# A nanobody against a Tegunavirus DUF7320 protein

The target is a DUF7320 domain-containing protein from Tegunavirus, possibly a single domain of it: MITNKTFTEAEFESKVKEFAQEFVNRLTPENPGVQASLIKQGPNTMVLITRLANGTSETCIFTLAPDGLVETIMEY

The starting design is a nanobody, numbered sequentially along its chain: QVQLQESGGGLVQAGGSLRLSCAASGSISGFYFLTWYRQAPGKQREWVATMIFRGRIYYASSVEGRFTLSRDNAKNTVYLQMNSLKPEDTAVYYCNLYVQFDDYWGQGTQVTVSS

In silico complex, binder last:
Amino acid sequence: MITNKTFTEAEFESKVKEFAQEFVNRLTPENPGVQASLIKQGPNTMVLITRLANGTSETCIFTLAPDGLVETIMEY
Amino acid sequence: QVQLQESGGGLVQAGGSLRLSCAASGSISGFYFLTWYRQAPGKQREWVATMIFRGRIYYASSVEGRFTLSRDNAKNTVYLQMNSLKPEDTAVYYCNLYVQFDDYWGQGTQVTVSS
Repeated sequence: MITNKTFTEAEFESKVKEFAQEFVNRLTPENPGVQASLIKQGPNTMVLITRLANGTSETCIFTLAPDGLVETIMEY
Repeated sequence: QVQLQESGGGLVQAGGSLRLSCAASGSISGFYFLTWYRQAPGKQREWVATMIFRGRIYYASSVEGRFTLSRDNAKNTVYLQMNSLKPEDTAVYYCNLYVQFDDYWGQGTQVTVSS
């Protein structure tokens, strides 16, 4: 891991929301129509679903561990 | 605090190749975005390529087919292979890592492509 930052449940939710917006912001110039949707599956799990205009879609699961570390899993 | 160091820039003739490296002071396996940007004198910074999470890669249309982004997790290093270089690729190239919701930047490496 590059950093060992820890987060509360409220910080985690706020930061994942920021990430979803950052994903859209970074991809839009070359990928107009890119979208990101967040689904909250409890206080420690958020699912990000991304979609490009060409139909490409990805799912990323953010999980807040008991020690406050954030883990990510990408599903294709 | 993560530190990034770019290297591999230099002077090359048009049609040539260079490989840029971005070495991180820690593991890069947990990044969210790994991006190369470039900035020519007097111009705004231009996005070049991004690797997202474990390996989906997007390229700017101006470099697609000529540039290839890759990584070596064991060396905590990211590469930008630049082939078929053109004078308009001349710029300072910057590595950016977005990890654990923060951005980290290198200092840049100069690429100069002569005709």

All structures and binding effects described here are computed, and none comes from a laboratory measurement.

The nanobody lies across a target helix and the neighboring strands. Its Y32, F33, F53, Y98 and F101 surround target F19, while its T35, N96 and D103 make polar contacts with target R26. Binder D102 pairs with target K5, binder R56 pairs with target E58, and the framework reaches target E30.

## The helix and the aromatic patch

The first variant is Y58V/D103N. Binder Y58, in CDR2, rests against target L27 and L52, and D103, in CDR3, forms a salt bridge with target R26. Against the target, the pair makes for a better predicted binder, and it becomes the working design. V58 gives up both leucines, while N103 still hydrogen bonds to R26. Binder Q100 also moves toward target T3 and N4, which may contribute, but neither substitution can be credited alone.

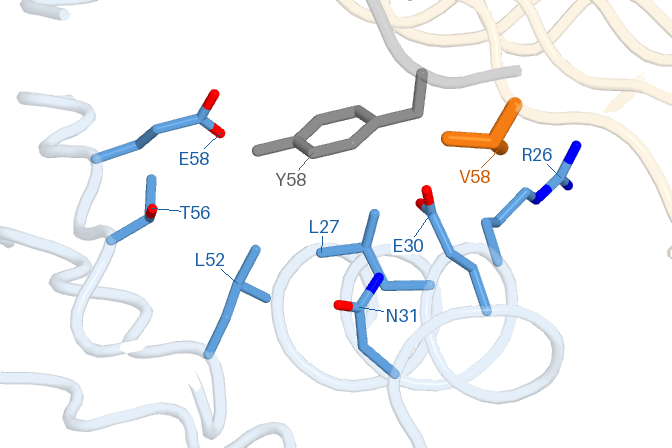
Y58V near target L27, E30 and L52, with the old side chain gray, the new one orange and target residues blue. These views use one predicted model apiece and draw its polar contacts as dashes; the text follows the consensus of the predictions, so the two can differ.

F53E/F101Y alters two aromatics. In CDR2, F53 touches target F19, C60 and M74; in CDR3, F101 sits among target T3, F7, K15, V16, F19, F62 and V70. Scoring the pair suggests poorer binding. E53 only grazes M74, and Y101 keeps just F7, K15 and F19. A charge and a hydroxyl probably both fit awkwardly on such nonpolar surfaces.

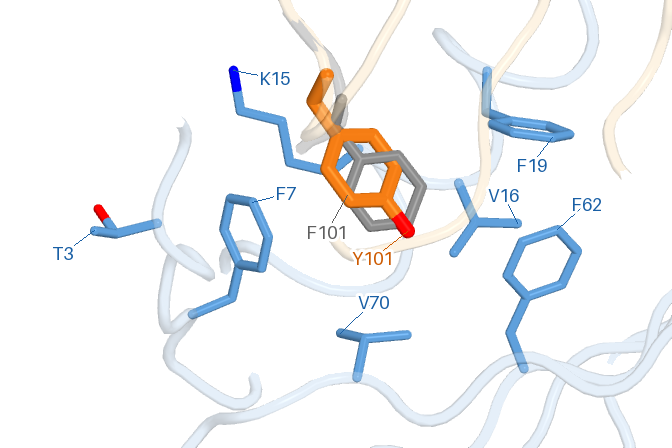
F101Y among target F7, K15, V16, F19, F62 and V70.

Y32P/F53V changes the same F53 together with CDR1's Y32, which contacts target M1 and F19 and hydrogen bonds to T72. Predicted affinity falls sharply, and the model cannot place the binder reliably. Two rings leave target F19 at once, and proline may also distort the loop.

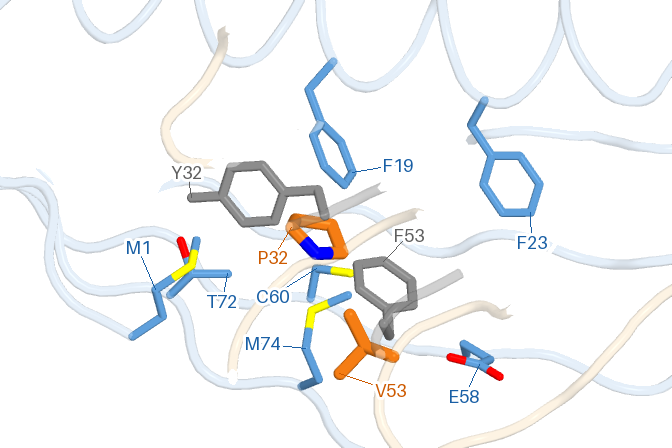
Y32P/F53V near target M1, F19, C60, T72 and M74.

F53E/Q100L pairs the glutamate with a change at Q100, which touches target T3 and hydrogen bonds to the backbone of N4. The variant looks like a worse binder than the working design in the prediction. The pose shifts: L100 reaches target V16, F19 and F62, E53 touches only M74, and binder Y32 loses contacts. The new hydrophobic packing apparently does not repay these losses.

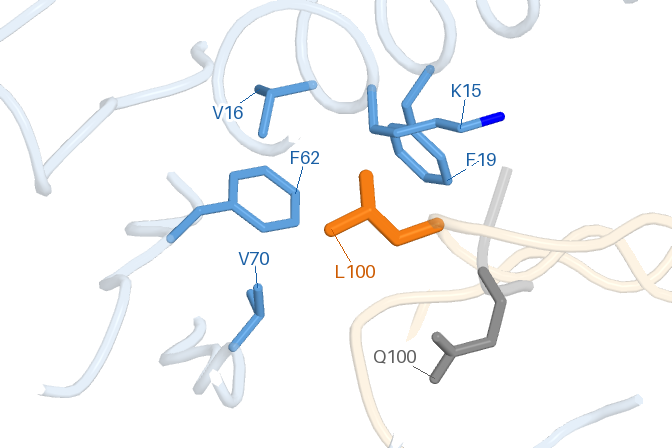
Q100L near target V16, F19 and F62, with the old binder laid onto the new pose.

F53Y/F101R returns to the two phenylalanines flanking target F19. The pair is predicted to make a much worse binder, with no dependable placement. Arginine seems the likelier cause, since it brings a charge to a hydrophobic pocket beside target K15.

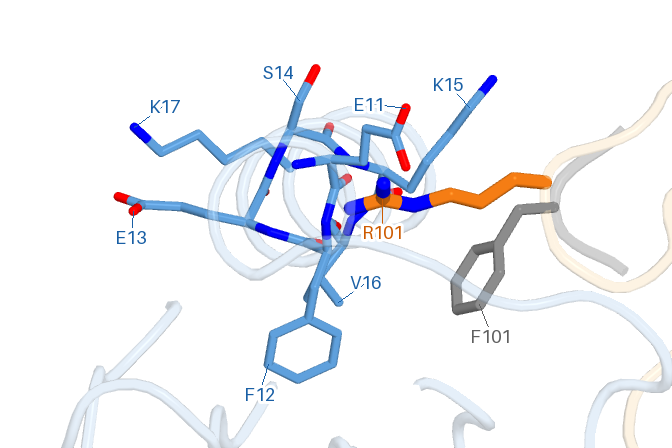
F101R near target K15 and V16, with the variant laid onto the earlier design's pose.

F33W/Y98V tests the helix face, where binder F33 spans target F19, E22, F23 and R26, and binder Y98 touches F19 and E22. Scoring suggests far poorer binding, and the binding geometry becomes uncertain. Tryptophan may crowd the helix while valine leaves a gap.

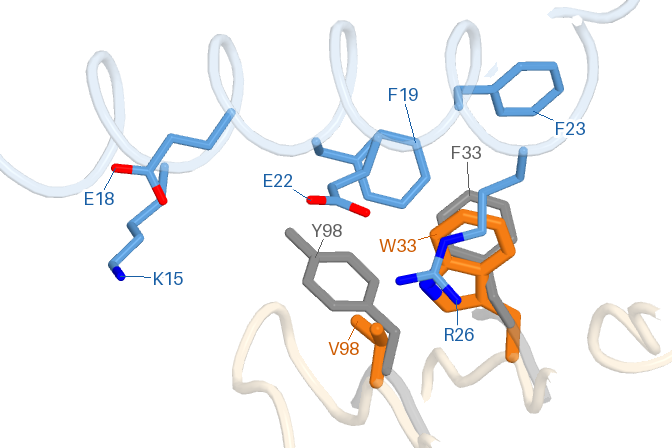
F33W/Y98V beside target F19, E22, F23 and R26, with the variant laid onto the earlier design's pose.

## CDR1 and the surrounding loops

G30S/F31I/V58Y changes two CDR1 residues that only brush target M1, along with V58, which grazes target E30. Predicted affinity climbs, and this becomes the working design, retaining N103. S30 and I31 make no lasting target contacts, while Y58 recovers target L27 and L52. That packing is a plausible benefit, although the first variant improved despite losing it.

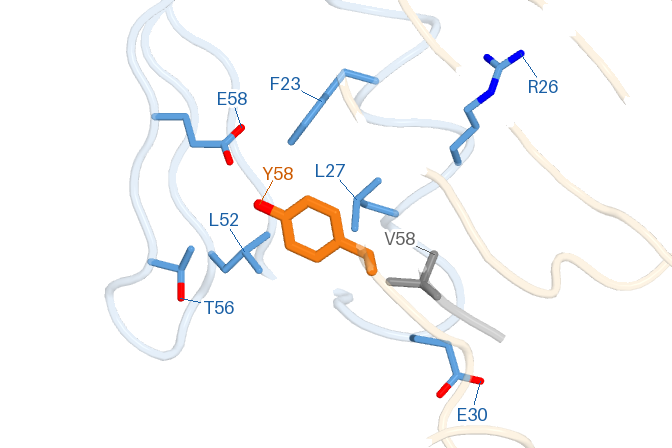
V58Y near target L27, E30 and L52.

S30T/R54D/F101R involves binder S30, which has no steady partner, R54, which skims target Y76, and F101 in its pocket. The variant looks far worse than the working design in the prediction and finds no trustworthy pose. Arginine at 101 is common to this variant and F53Y/F101R, which strengthens the case against it.

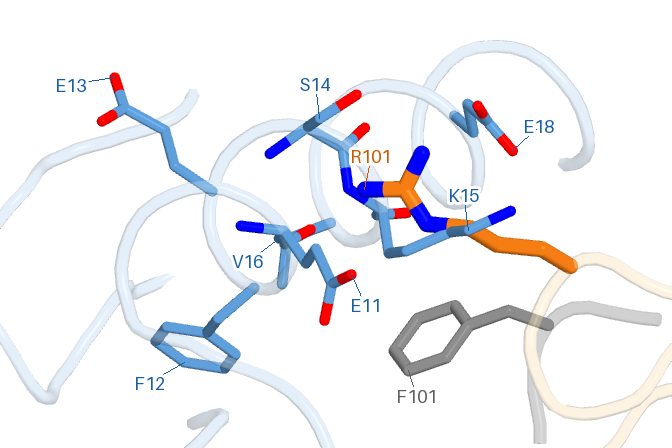
F101R near target K15, V16 and E18, with the variant laid onto the earlier design's pose.

T50I/V99I/F101N changes the pocket residue again, along with binder T50, lightly touching target R26, and V99, against target I2. The trio makes for a much worse predicted binder. I50 gains target F23 and R26, but I99 loses steady contact and N101 leaves the pocket to hydrogen bond with target E18. A small polar side chain probably cannot replace the buried ring.

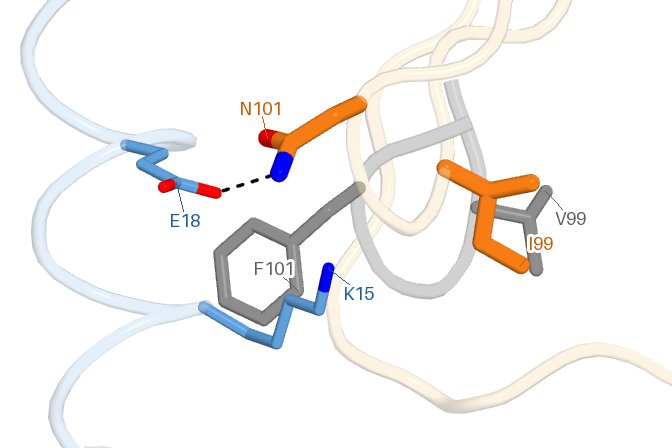
F101N/V99I with target K15 and E18, the old binder laid onto the new pose.

In I28T/F53V, binder I28 has no steady target contact, while F53 covers target F19, C60, T72 and M74. Scoring suggests far better binding, and the variant becomes the working design. T28 stays off the interface, and V53 touches target M1. Binder S29 now meets target N4, and S30 hydrogen bonds to the backbone of target I2 and T3. The smaller valine may let the target's N-terminus settle against CDR1, though T28 could also shape the loop. This points toward Y32P in the earlier Y32P/F53V loss, albeit in a different background.

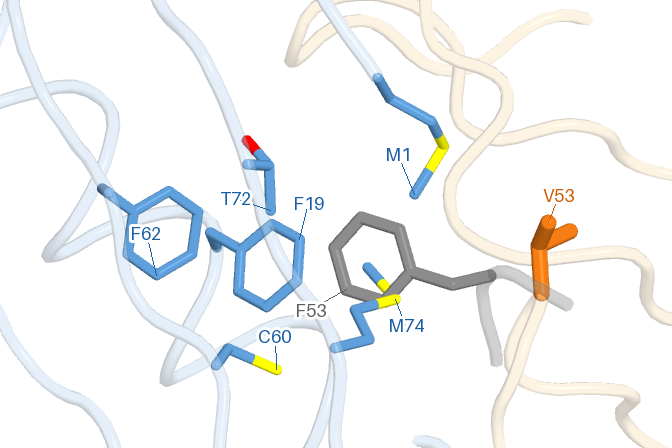
F53V near target M1, F19, C60, T72 and M74.

## The contacts around target F23 and R26

F33Y/T35S modifies binder F33, lying along the helix, and T35, hydrogen bonded to target R26. Predicted affinity drops steeply. Y33 keeps the helix contacts and adds a hydrogen bond to the backbone of target F19, and S35 still reaches R26. However, binder S29 and S30 lose contacts with the target's N-terminus, suggesting that small changes here disturb CDR1 farther along.

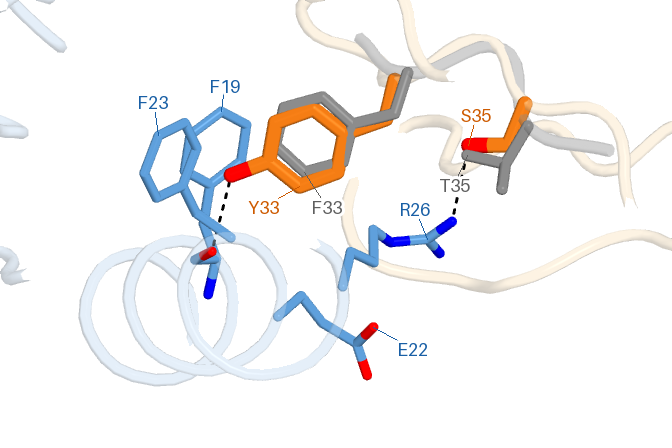
F33Y/T35S beside target F19, E22, F23 and R26.

Y32P/I52A/N103S touches all three loops. Y32 meets target M1, F19 and T72, I52 meets target F23 and M74, and N103 hydrogen bonds to target E22 and R26. The variant is predicted to bind far worse than the working design and cannot be placed with confidence. Proline at 32 is again suspect, but the two shortened side chains could also matter.

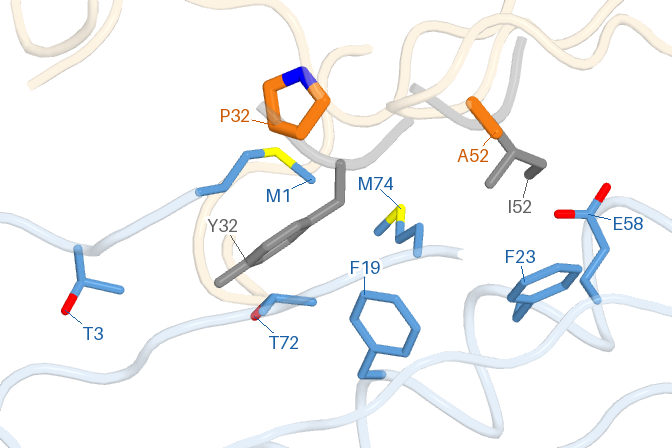
Y32P/I52A near target M1, F19, F23, T72 and M74, with the variant laid onto the earlier design's pose.

## The rim and the target's N-terminus

Y59M/D102P replaces binder Y59, which brushes target E30, and D102, the salt-bridge partner of target K5. The pair makes for a much worse predicted binder, without a reliable pose. Proline removes the charge and restricts the CDR3 backbone beside F101, and either effect could be costly.

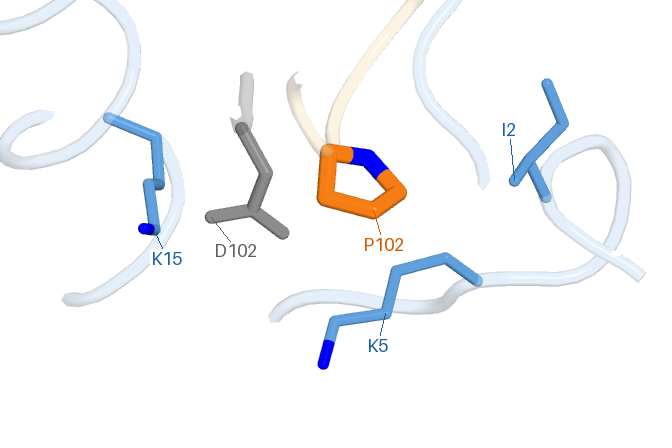
D102P near target I2, K5 and K15.

S29Y/G55L enlarges binder S29, against target N4, and G55, just within reach of target E58 and Y76. Scoring suggests far poorer binding, and no convincing arrangement emerges. Space may be limited at both sites, and the CDR2 turn may need glycine's flexibility.

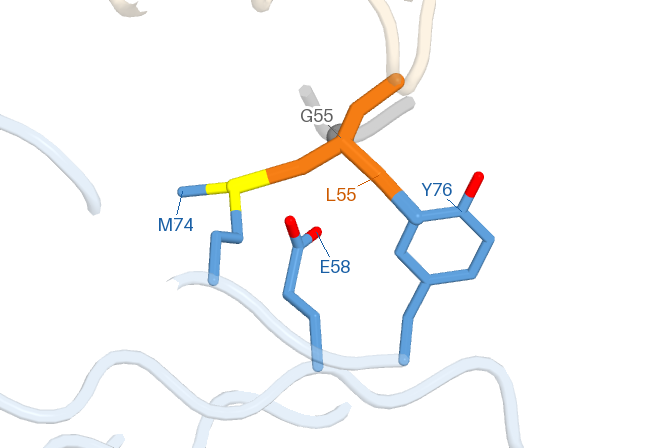
G55L near target E58, M74 and Y76.

G55Y/Y58V changes that glycine along with Y58, which now contacts target L27, L52 and T56 and hydrogen bonds to E58. Predicted affinity falls a long way. Y55 reaches target F23, L27 and E58, but V58 makes only glancing contacts, and binder S29 and V53 lose target N4 and M1. Because valine at 58 appeared in an earlier improvement, the added bulk at 55 or the changed background may be responsible.

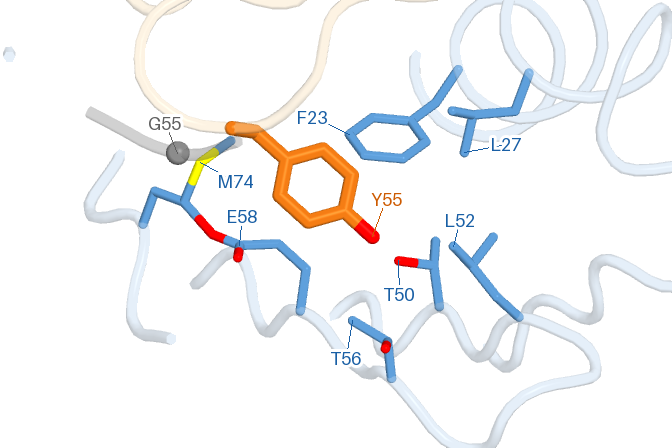
G55Y near target F23, L27 and E58.

S30L/N96D alters binder S30, hydrogen bonded to the backbone of target I2 and T3, and N96, hydrogen bonded to target R26. The variant looks like a far worse binder than the working design in the prediction. D96 forms a salt bridge with R26, and L30 lies against target M1, I2 and T3, but the serine's hydrogen bonds are gone. Binder S29 and Q100 also lose contacts with target N4 and K5, so a loosened N-terminal network probably outweighs the new charge pair.

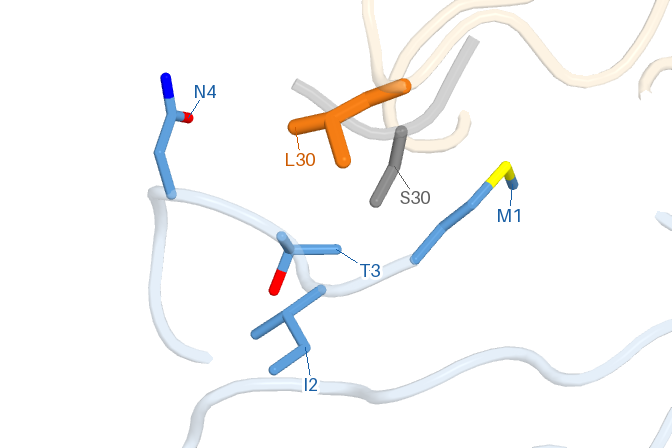
S30L beside target M1, I2, T3 and N4.

## What the target wants

The best design carries I28T/G30S/F31I/F53V/D103N, with Y58 restored. It is predicted to bind far better than the start, through a confidently modelled interface.

Its sequence is: QVQLQESGGGLVQAGGSLRLSCAASGSTSSIYFLTWYRQAPGKQREWVATMIVRGRIYYASSVEGRFTLSRDNAKNTVYLQMNSLKPEDTAVYYCNLYVQFDNYWGQGTQVTVSS

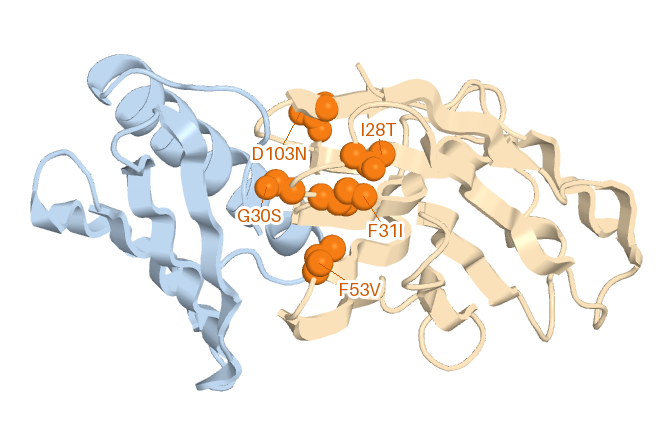
The final complex, with the target pale blue, the binder pale orange and side chains that differ from the start as orange spheres.

The predictions favor a hydrophobic core around target F19, with binder F101 filling the pocket by target F7, V16, F62 and V70. Binder Y32, F33 and Y98 supply the surrounding rings, while I52 and Y58 extend the packing to target F23, L27 and L52. Position 53 can be as small as valine.

At the edges, they favor well-placed polar side chains. Binder S29, S30 and Q100 hold the target's N-terminus, and T35, N96 and N103 hydrogen bond to target R26. Binder D102 and R56 pair with target K5 and E58, respectively.

The changes to avoid are polar or charged replacements at binder 101, glutamate at 53, proline at 32 or 102, and extra bulk at 29, 33 or 55, along with leucine at 30. Each was tested only alongside other substitutions, so these cautions are inferences. An added hydrogen bond or salt bridge is not expected to help if it costs the contacts with the target's N-terminus.